User: The target is the probable chemoreceptor glutamine deamidase CheD 2 from Syntrophus aciditrophicus.

Target sequence: MNSKAIKPSCEYFLLPGYIFMSPEPYLISTVVGSSVAVALWDADSKLGGMLSFLYPFRESSAESTAIYGNVAITYMVRMFREEGAKKKNLRSQIFGGAESDCCEADQIAHENVKTARSVLKKHGIKVISEDVGGRLGRKIVYNTFQNEALIYKVNTLRNSDWYPYDGQGRQA

Starting nanobody, numbered sequentially along the chain: AVQLQASGGGFVQPGGSLRLSCAASGFTFSRYIMGWFRQAPGKEREFVSFITMSGTRTDYADSVKGRFTISRDNSKNTVYLQMNSLRAEDTATYYCAAKSKFIYTGSGTTYTEYDYWGQGTQVTVSS

In silico complex, binder last:
């Protein structure tokens, strides 16, 4: 983000399992550990949004929610399309998927990133930037008007932001 | 200044019809989701209907489905509520509202805070 970024008149803090979209300029803040955030943007309308998901994939159509990557991404694409965006004009960015050497969270992180790439490719949506993997968590501030993100790598996040330490991101 | 001017209310007999209008100014109307709400005396404000920015999706409270129709004309900066088959329990002040946010979790629509509210128009259904 540069000094010419739109001054935020609106801010939104994105929680895991949520999808946020707005045509108004927003600064969307989120934190990701092993989870993945995806920004989606339509340059024609300046429609922008971000989602955050915890788990890579759910096959069932019943009770599917945005905590699953395939569901979240597919639904956000639908949200953009319902407001007139064309898939060829959409641009995406992928963030997150921090890994560890030896636990279930490391495998989930890798699978989350793989799922985001795969589902976006299936929809024919360009991925113009990635900041994924590594061992550090990320605090992200995404400017929807300019389609730009600031990323802060951190080793200290709340337990709820790390899959291995948060019941939301890890089964028992 | 932002204004949402609701009009079209009045007195009507049961089974009758009214058409409410809400004219907007001071913001880019076509970039806002528009909704109608109502509040009867002594009751909490309740959701009636909304319509998306492009008008491609609408939704209604169960109590009004099949009787009320929301529409919008972005060239006139106006949202409408056609109310048919009116009942005594439809008596309320009707408010239009505008929001620029859409939030989804997959398990249901979250009705987030609306950014702007109109002054309301009174609808009274009595025999």
């Amino acid at each position: 983000m540069n000094s010419k970024a739109i001054k935020p008149s609106c801010e939104y803090f994105l929680l895991p399992g949520y999808i946020f979209m707005s045509p108004e300029p927003y600064l969307i803040s989120t934190v990701v550990g092993s989870s993945v955030a995806v920004a989606l943007w339509d340059a024609d309308s300046k429609l922008g949004g971000m989602l955050s998901f915890l788990y890579p994939f759910r096959e069932s159509s019943a009770e599917s929610t945005a905590i699953y990557g395939n569901v979240a991404i597919t639904y956000m694409v639908r949200m953009f399309r319902e407001e007139g965006a064309k898939k060829k004009n959409l641009r995406s960015q992928i963030f997150g998927g921090a890994e560890s050497d030896c636990c279930e969270a490391d495998q989930i992180a890798h699978e989350n990133v793989k799922t985001a790439r795969s589902v976006l490719k299936k929809h024919g949506i360009k991925v113009i930037s990635e900041d994924v993997g590594g061992r550090l968590g990320r605090k992200i501030v995404y400017n929807t008007f300019q389609n730009e993100a600031l990323i802060y790598k951190v080793n200290t996040l709340r337990n709820s932001d790390w899959y291995p330490y948060d019941g939301q991101g890890r089964q028992a | 200044a932002v204004q949402l001017q609701a009009s079209g209310g009045g007195f009507v007999q049961p089974g009758g019809s009214l058409r409410l209008s809400c004219a907007a100014s001071g913001f880019t109307f076509s970039r806002y989701i528009m909704g109608w709400f109502r509040q009867a005396p002594g009751k909490e404000r309740e959701f009636v209907s909304f319509i998306t920015m492009s008008g491609t999706r609408t939704d209604y409270a169960d109590s009004v489905k099949g009787r009320f129709t929301i529409s919008r004309d972005n060239s006139k900066n106006t949202v409408y509520l056609q109310m048919n088959s009116l009942r005594a329990e439809d008596t309320a002040t009707y408010y239009c509202a505008a929001k620029s946010k859409f939030i989804y979790t997959g398990s249901g629509t979250t009705y987030t805070e609306y950014d702007y509210w109109g002054q309301g128009t009174q609808v009274t259904v009595s025999s």

All structures and effects on binding here are computational predictions, not measurements. What does T56Y/K101V do to this starting template?

Expert: T56Y/K101V is predicted to be neutral, so the template stays. It puts an aromatic ring in CDR2 and replaces a positive charge in CDR3 with a small hydrophobic group. Neither design has a reliable placement on the target, so there are no contacts to compare.

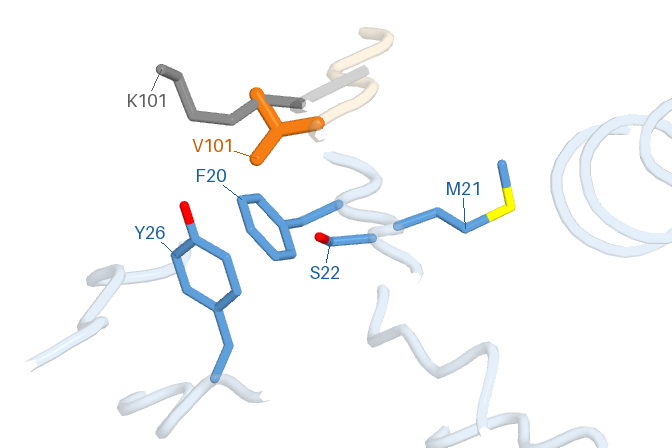
K101V is shown with target F20, M21, S22 and Y26, the old side chain in gray, the new one in orange and the target's residues in blue. In every panel, a dashed line is a polar contact in that particular model; the description keeps to bonds found in a majority of the models.

User: What about Y32H/S100N?

Expert: Y32H/S100N performs about as well as the template in silico and is not kept. Both mutations, in CDR1 and CDR3 respectively, preserve the ability to hydrogen bond, but the binding mode remains uncertain.

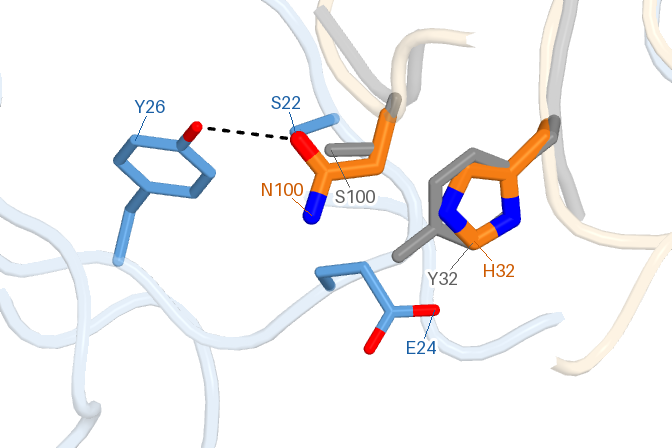
Y32H/S100N is shown with target S22, E24 and Y26.

User: How does S100Y/K101L fare?

Expert: It underperforms in silico and is dropped. This stretch of CDR3 becomes more hydrophobic and loses a charge, though without a dependable pose before or after, the cause is unclear.

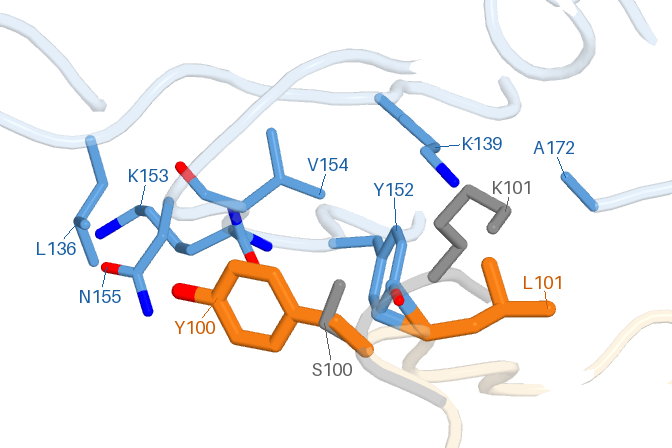
S100Y/K101L is shown with target L136, K139, Y152 and V154, with the old binder laid onto the new pose.

User: And S100T/K101R, at the same positions?

Expert: S100T/K101R is predicted to be beneficial and becomes the template. Where the start has no clear pose, binder T100 now makes a backbone hydrogen bond to target S22 and rests against target E24, while binder R101 lies against target F20 and Y26. Threonine's branched side chain may favor an extended backbone beside the target strand, and arginine's flat end suits aromatic neighbors. This variant cannot separate their contributions.

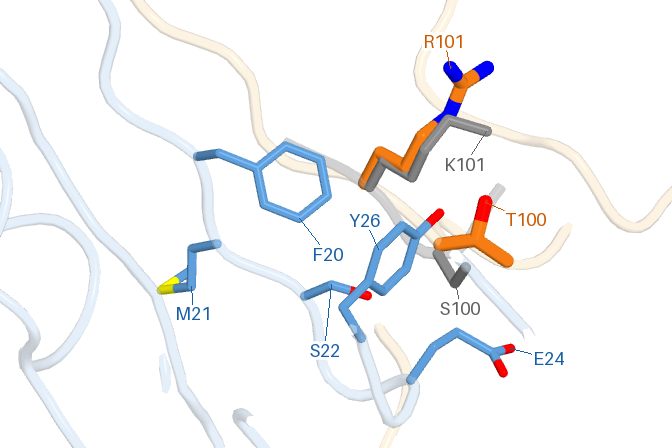
S100T/K101R is shown with target F20, S22, E24 and Y26.

User: What happens with S54G/T100S?

Expert: The pair is predicted to be deleterious and is not adopted. In the template, S54 in CDR2 has no consistent target contact, whereas T100 engages target S22 and E24. With both mutated, the pose becomes uncertain. Losing threonine's methyl group is a plausible cause, but glycine could also loosen CDR2.

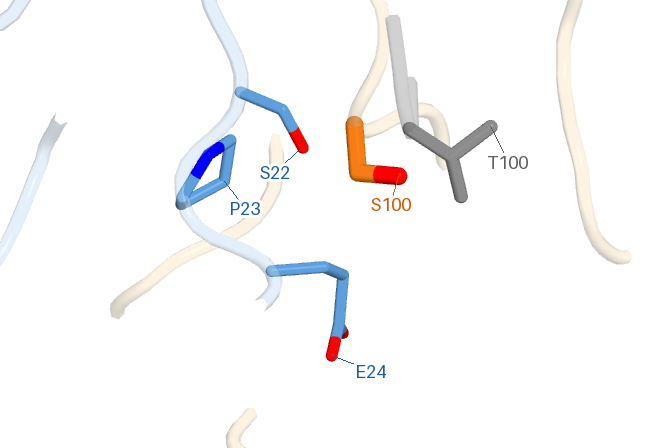
T100S is shown with target S22, P23 and E24.

User: What is the effect of T105W?

Expert: T105W underperforms the template in silico, so threonine stays. In CDR3, T105 sits against target Y18 and pairs backbone to backbone with target A66, in a loop. The variant has no reliable pose, perhaps because tryptophan is too bulky for such a close approach.

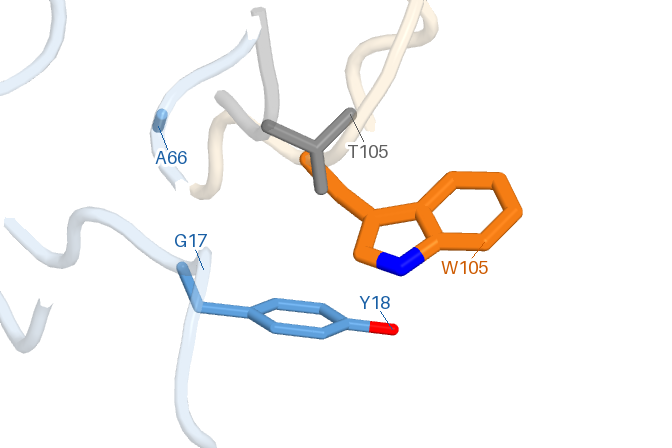
T105W is shown with target G17, Y18 and A66.

User: How about T100V?

Expert: T100V is predicted to be strongly deleterious and is discarded. The template's contacts with target S22 and E24 give way to an uncertain binding mode. Valine has nearly threonine's shape but lacks its hydroxyl, which suggests that polarity matters here alongside branching.

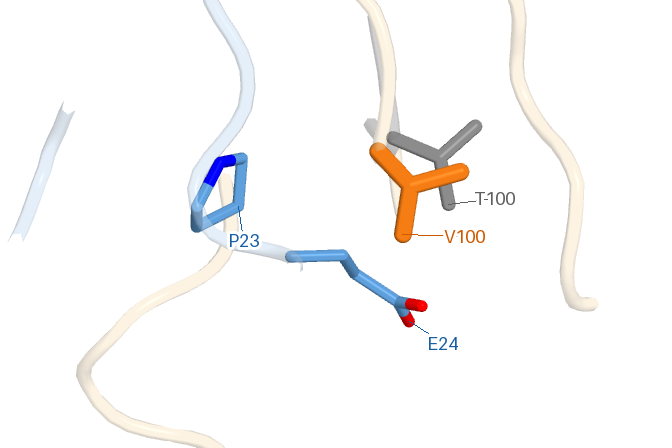
T100V is shown with target P23 and E24.

User: What does M53W do?

Expert: M53W outperforms the template by a wide margin in silico and replaces it. In CDR2, M53 touches only E83, on a target helix. W53 keeps that contact and also reaches target M21 and P23, so its broad ring probably fills space that methionine leaves open.

The surroundings adjust too. Binder T52 gains a hydrogen bond to target E83, and binder S54 gains a backbone hydrogen bond to the same residue. Binder R31 trades its hydrogen bond to the target S45 backbone for a salt bridge with target E24, while binder Y32 loses its contacts with target P23 and E24.

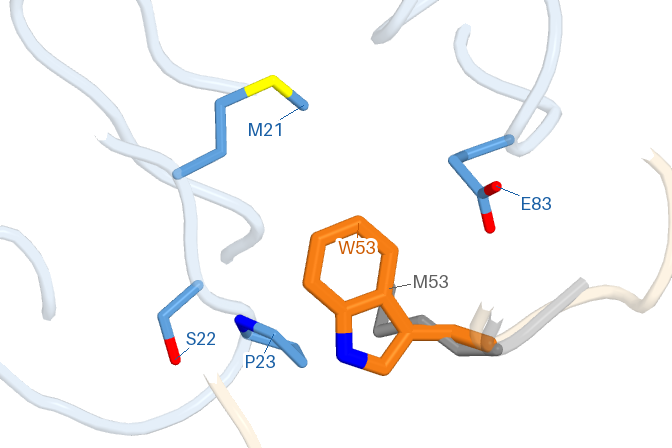
M53W is shown with target M21, P23 and E83, with the old binder laid onto the new pose.

User: And T52Y, next door?

Expert: T52Y underperforms severely in silico and is rejected. Binder T52 hydrogen bonds to target E83, and with tyrosine the nanobody can no longer be placed with confidence. Tyrosine carries its hydroxyl much farther from the backbone, so it probably cannot serve the same role.

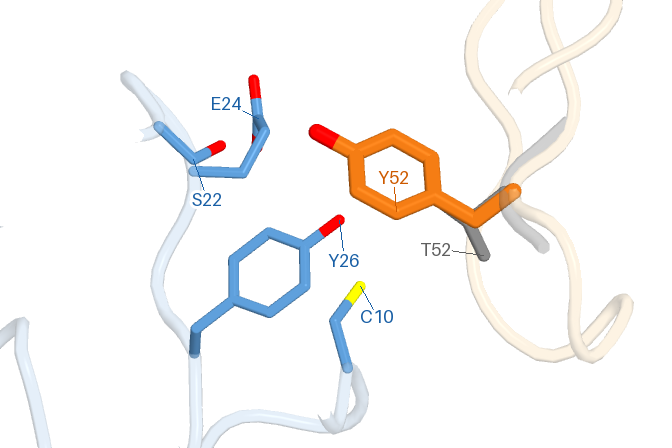
T52Y is shown with target C10, S22, E24 and Y26, with the old binder laid onto the new pose.

User: How does I103L compare?

Expert: I103L is predicted to be highly deleterious, leaving the template unchanged. I103 in CDR3 nestles against target Y12, Y18 and F20, whereas the leucine variant has no trustworthy pose. The two side chains share their size and hydrophobic character, so this aromatic patch, or the CDR3 backbone, may depend on where the side chain branches.

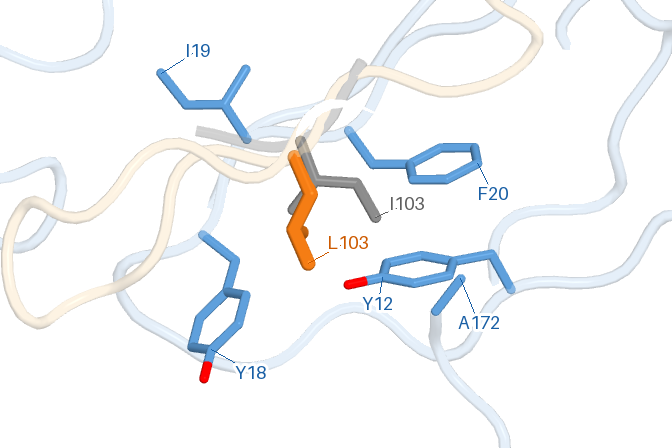
I103L is shown with target Y12, Y18, I19 and F20.

User: What about T56G?

Expert: T56G is predicted to be beneficial and is carried forward. T56 in CDR2 hydrogen bonds to the backbone of target E82, while G56 only grazes target E82 and E83. The contacts do not explain the gain, although glycine may let the loop turn with less strain.

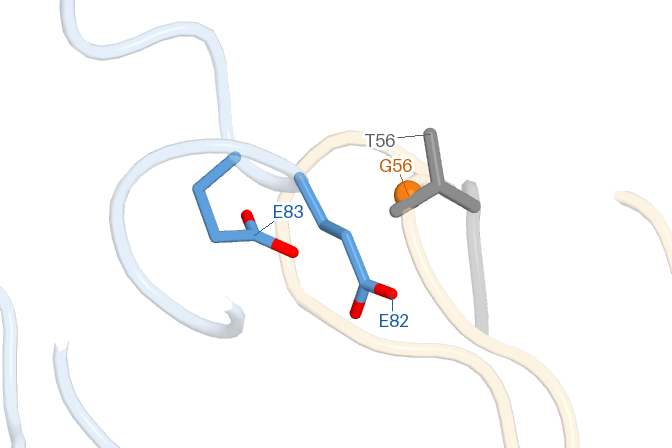
T56G is shown with target E82 and E83.

User: What does T100V do on this template?

Expert: It underperforms in silico again, by less than before, and T100 stays. This time the pose holds: V100 keeps the backbone hydrogen bond to target S22 and the contact with target E24, and also touches target Y26. Elsewhere, binder R31 gains a hydrogen bond to the target P23 backbone and binder D115 meets target P8, but binder R57 loses its salt bridge with target E82. That loss, or a nonpolar group beside the acidic target E24, may outweigh the additions.

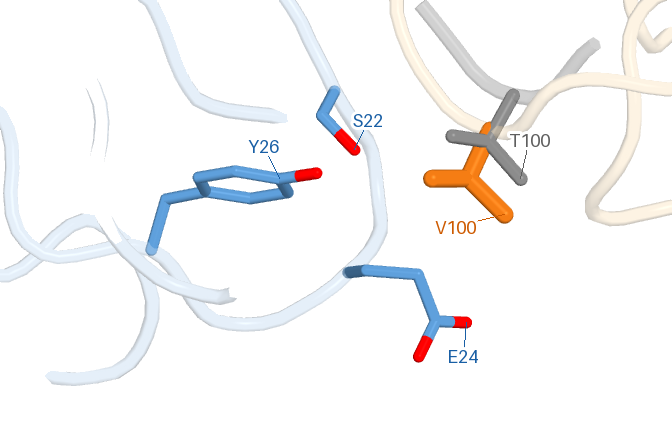
T100V is shown with target S22, E24 and Y26.

User: How does T100Y/S107Q fare?

Expert: This variant is predicted to be strongly deleterious and is set aside. Y100 retains threonine's contacts with target S22 and E24, adding packing and a hydrogen bond with target Y26. Also in CDR3, Q107 reaches target T65, where S107 has no stable partner. However, binder R31 loses contact with target P23, and binder R57 loses its hydrogen bond to target Y75. The larger side chains may shift the rest of the interface, but neither can be blamed alone.

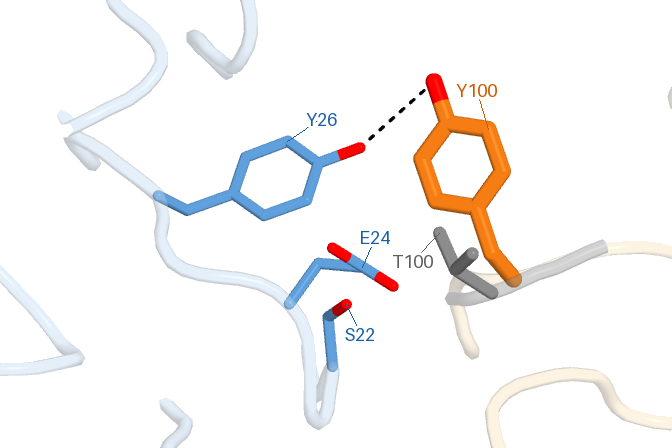
T100Y is shown with target S22, E24 and Y26.

User: And R31H/R101Y?

Expert: R31H/R101Y slightly outperforms the template in silico and takes its place. In CDR1, H31 keeps arginine's contact with target P23 and replaces the salt bridge to target E24 with packing and a hydrogen bond. Y101 lies against target F20, as R101 does, and binder T100 gains a hydrogen bond to target Y26. An aromatic partner may suit target F20, though the small gain could come from either mutation.

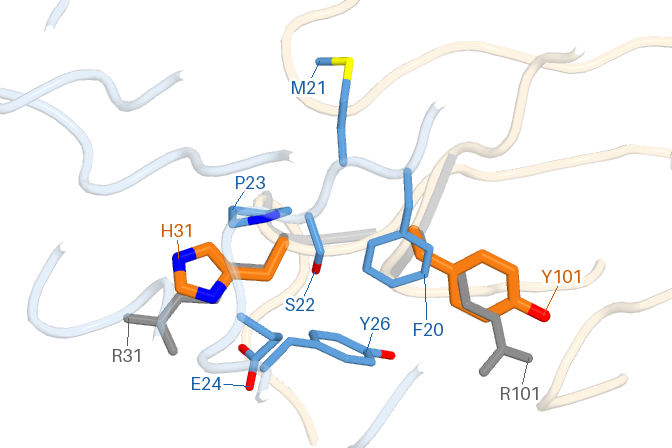
R31H/R101Y is shown with target F20, P23, E24 and Y26.

User: Which design ranks highest overall?

Expert: The nanobody carrying R31H/M53W/T56G/S100T/K101Y does. It far outperforms the start in silico, and its interface is predicted with confidence.

Its sequence: AVQLQASGGGFVQPGGSLRLSCAASGFTFSHYIMGWFRQAPGKEREFVSFITWSGGRTDYADSVKGRFTISRDNSKNTVYLQMNSLRAEDTATYYCAAKTYFIYTGSGTTYTEYDYWGQGTQVTVSS

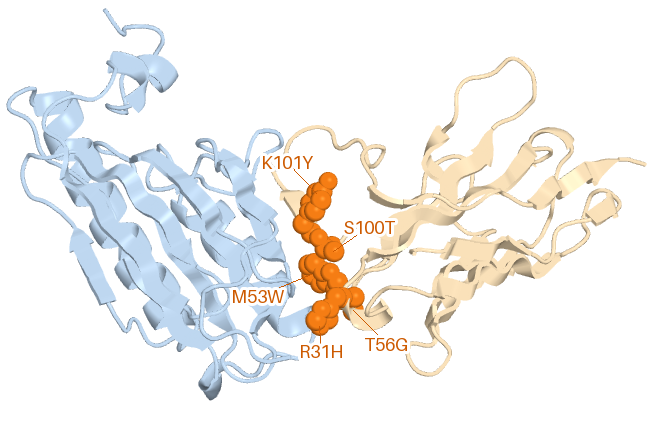
The whole complex is shown with the target in pale blue, the binder in pale orange and the side chains that differ from the start as orange spheres.

User: What does this target want from a binder?

Expert: The predictions favor a CDR3 that runs along the target strand, with binder F102 and Y104 pairing backbone to backbone with target M21 and I19, respectively. Both rings also meet Y75 on the target helix, though neither position is varied here. Binder I103 and Y101 cover the target's aromatic patch, with isoleucine preferred over leucine at 103 and either tyrosine or arginine accommodated at 101. Compact, polar threonine suits binder positions 100 and 105.

In CDR2, they favor a large aromatic at 53 against target M21, P23, L47 and E83, small hydroxyl side chains at 52 and 54 to hydrogen bond with target E83, and glycine at 56. Binder R57 links to target Y75 and E82 despite the like charge of target R78 nearby. In CDR1, position 31 suits a hydrogen bond donor facing target E24.

The mutations to avoid are bulky rings at binder positions 52 and 105, leucine at 103 and valine at 100. Tyrosine at 100 is also suspect, although it appears only alongside other mutations. Extra local contacts do not ensure better predicted binding, especially when interactions with the target helix are lost along the way.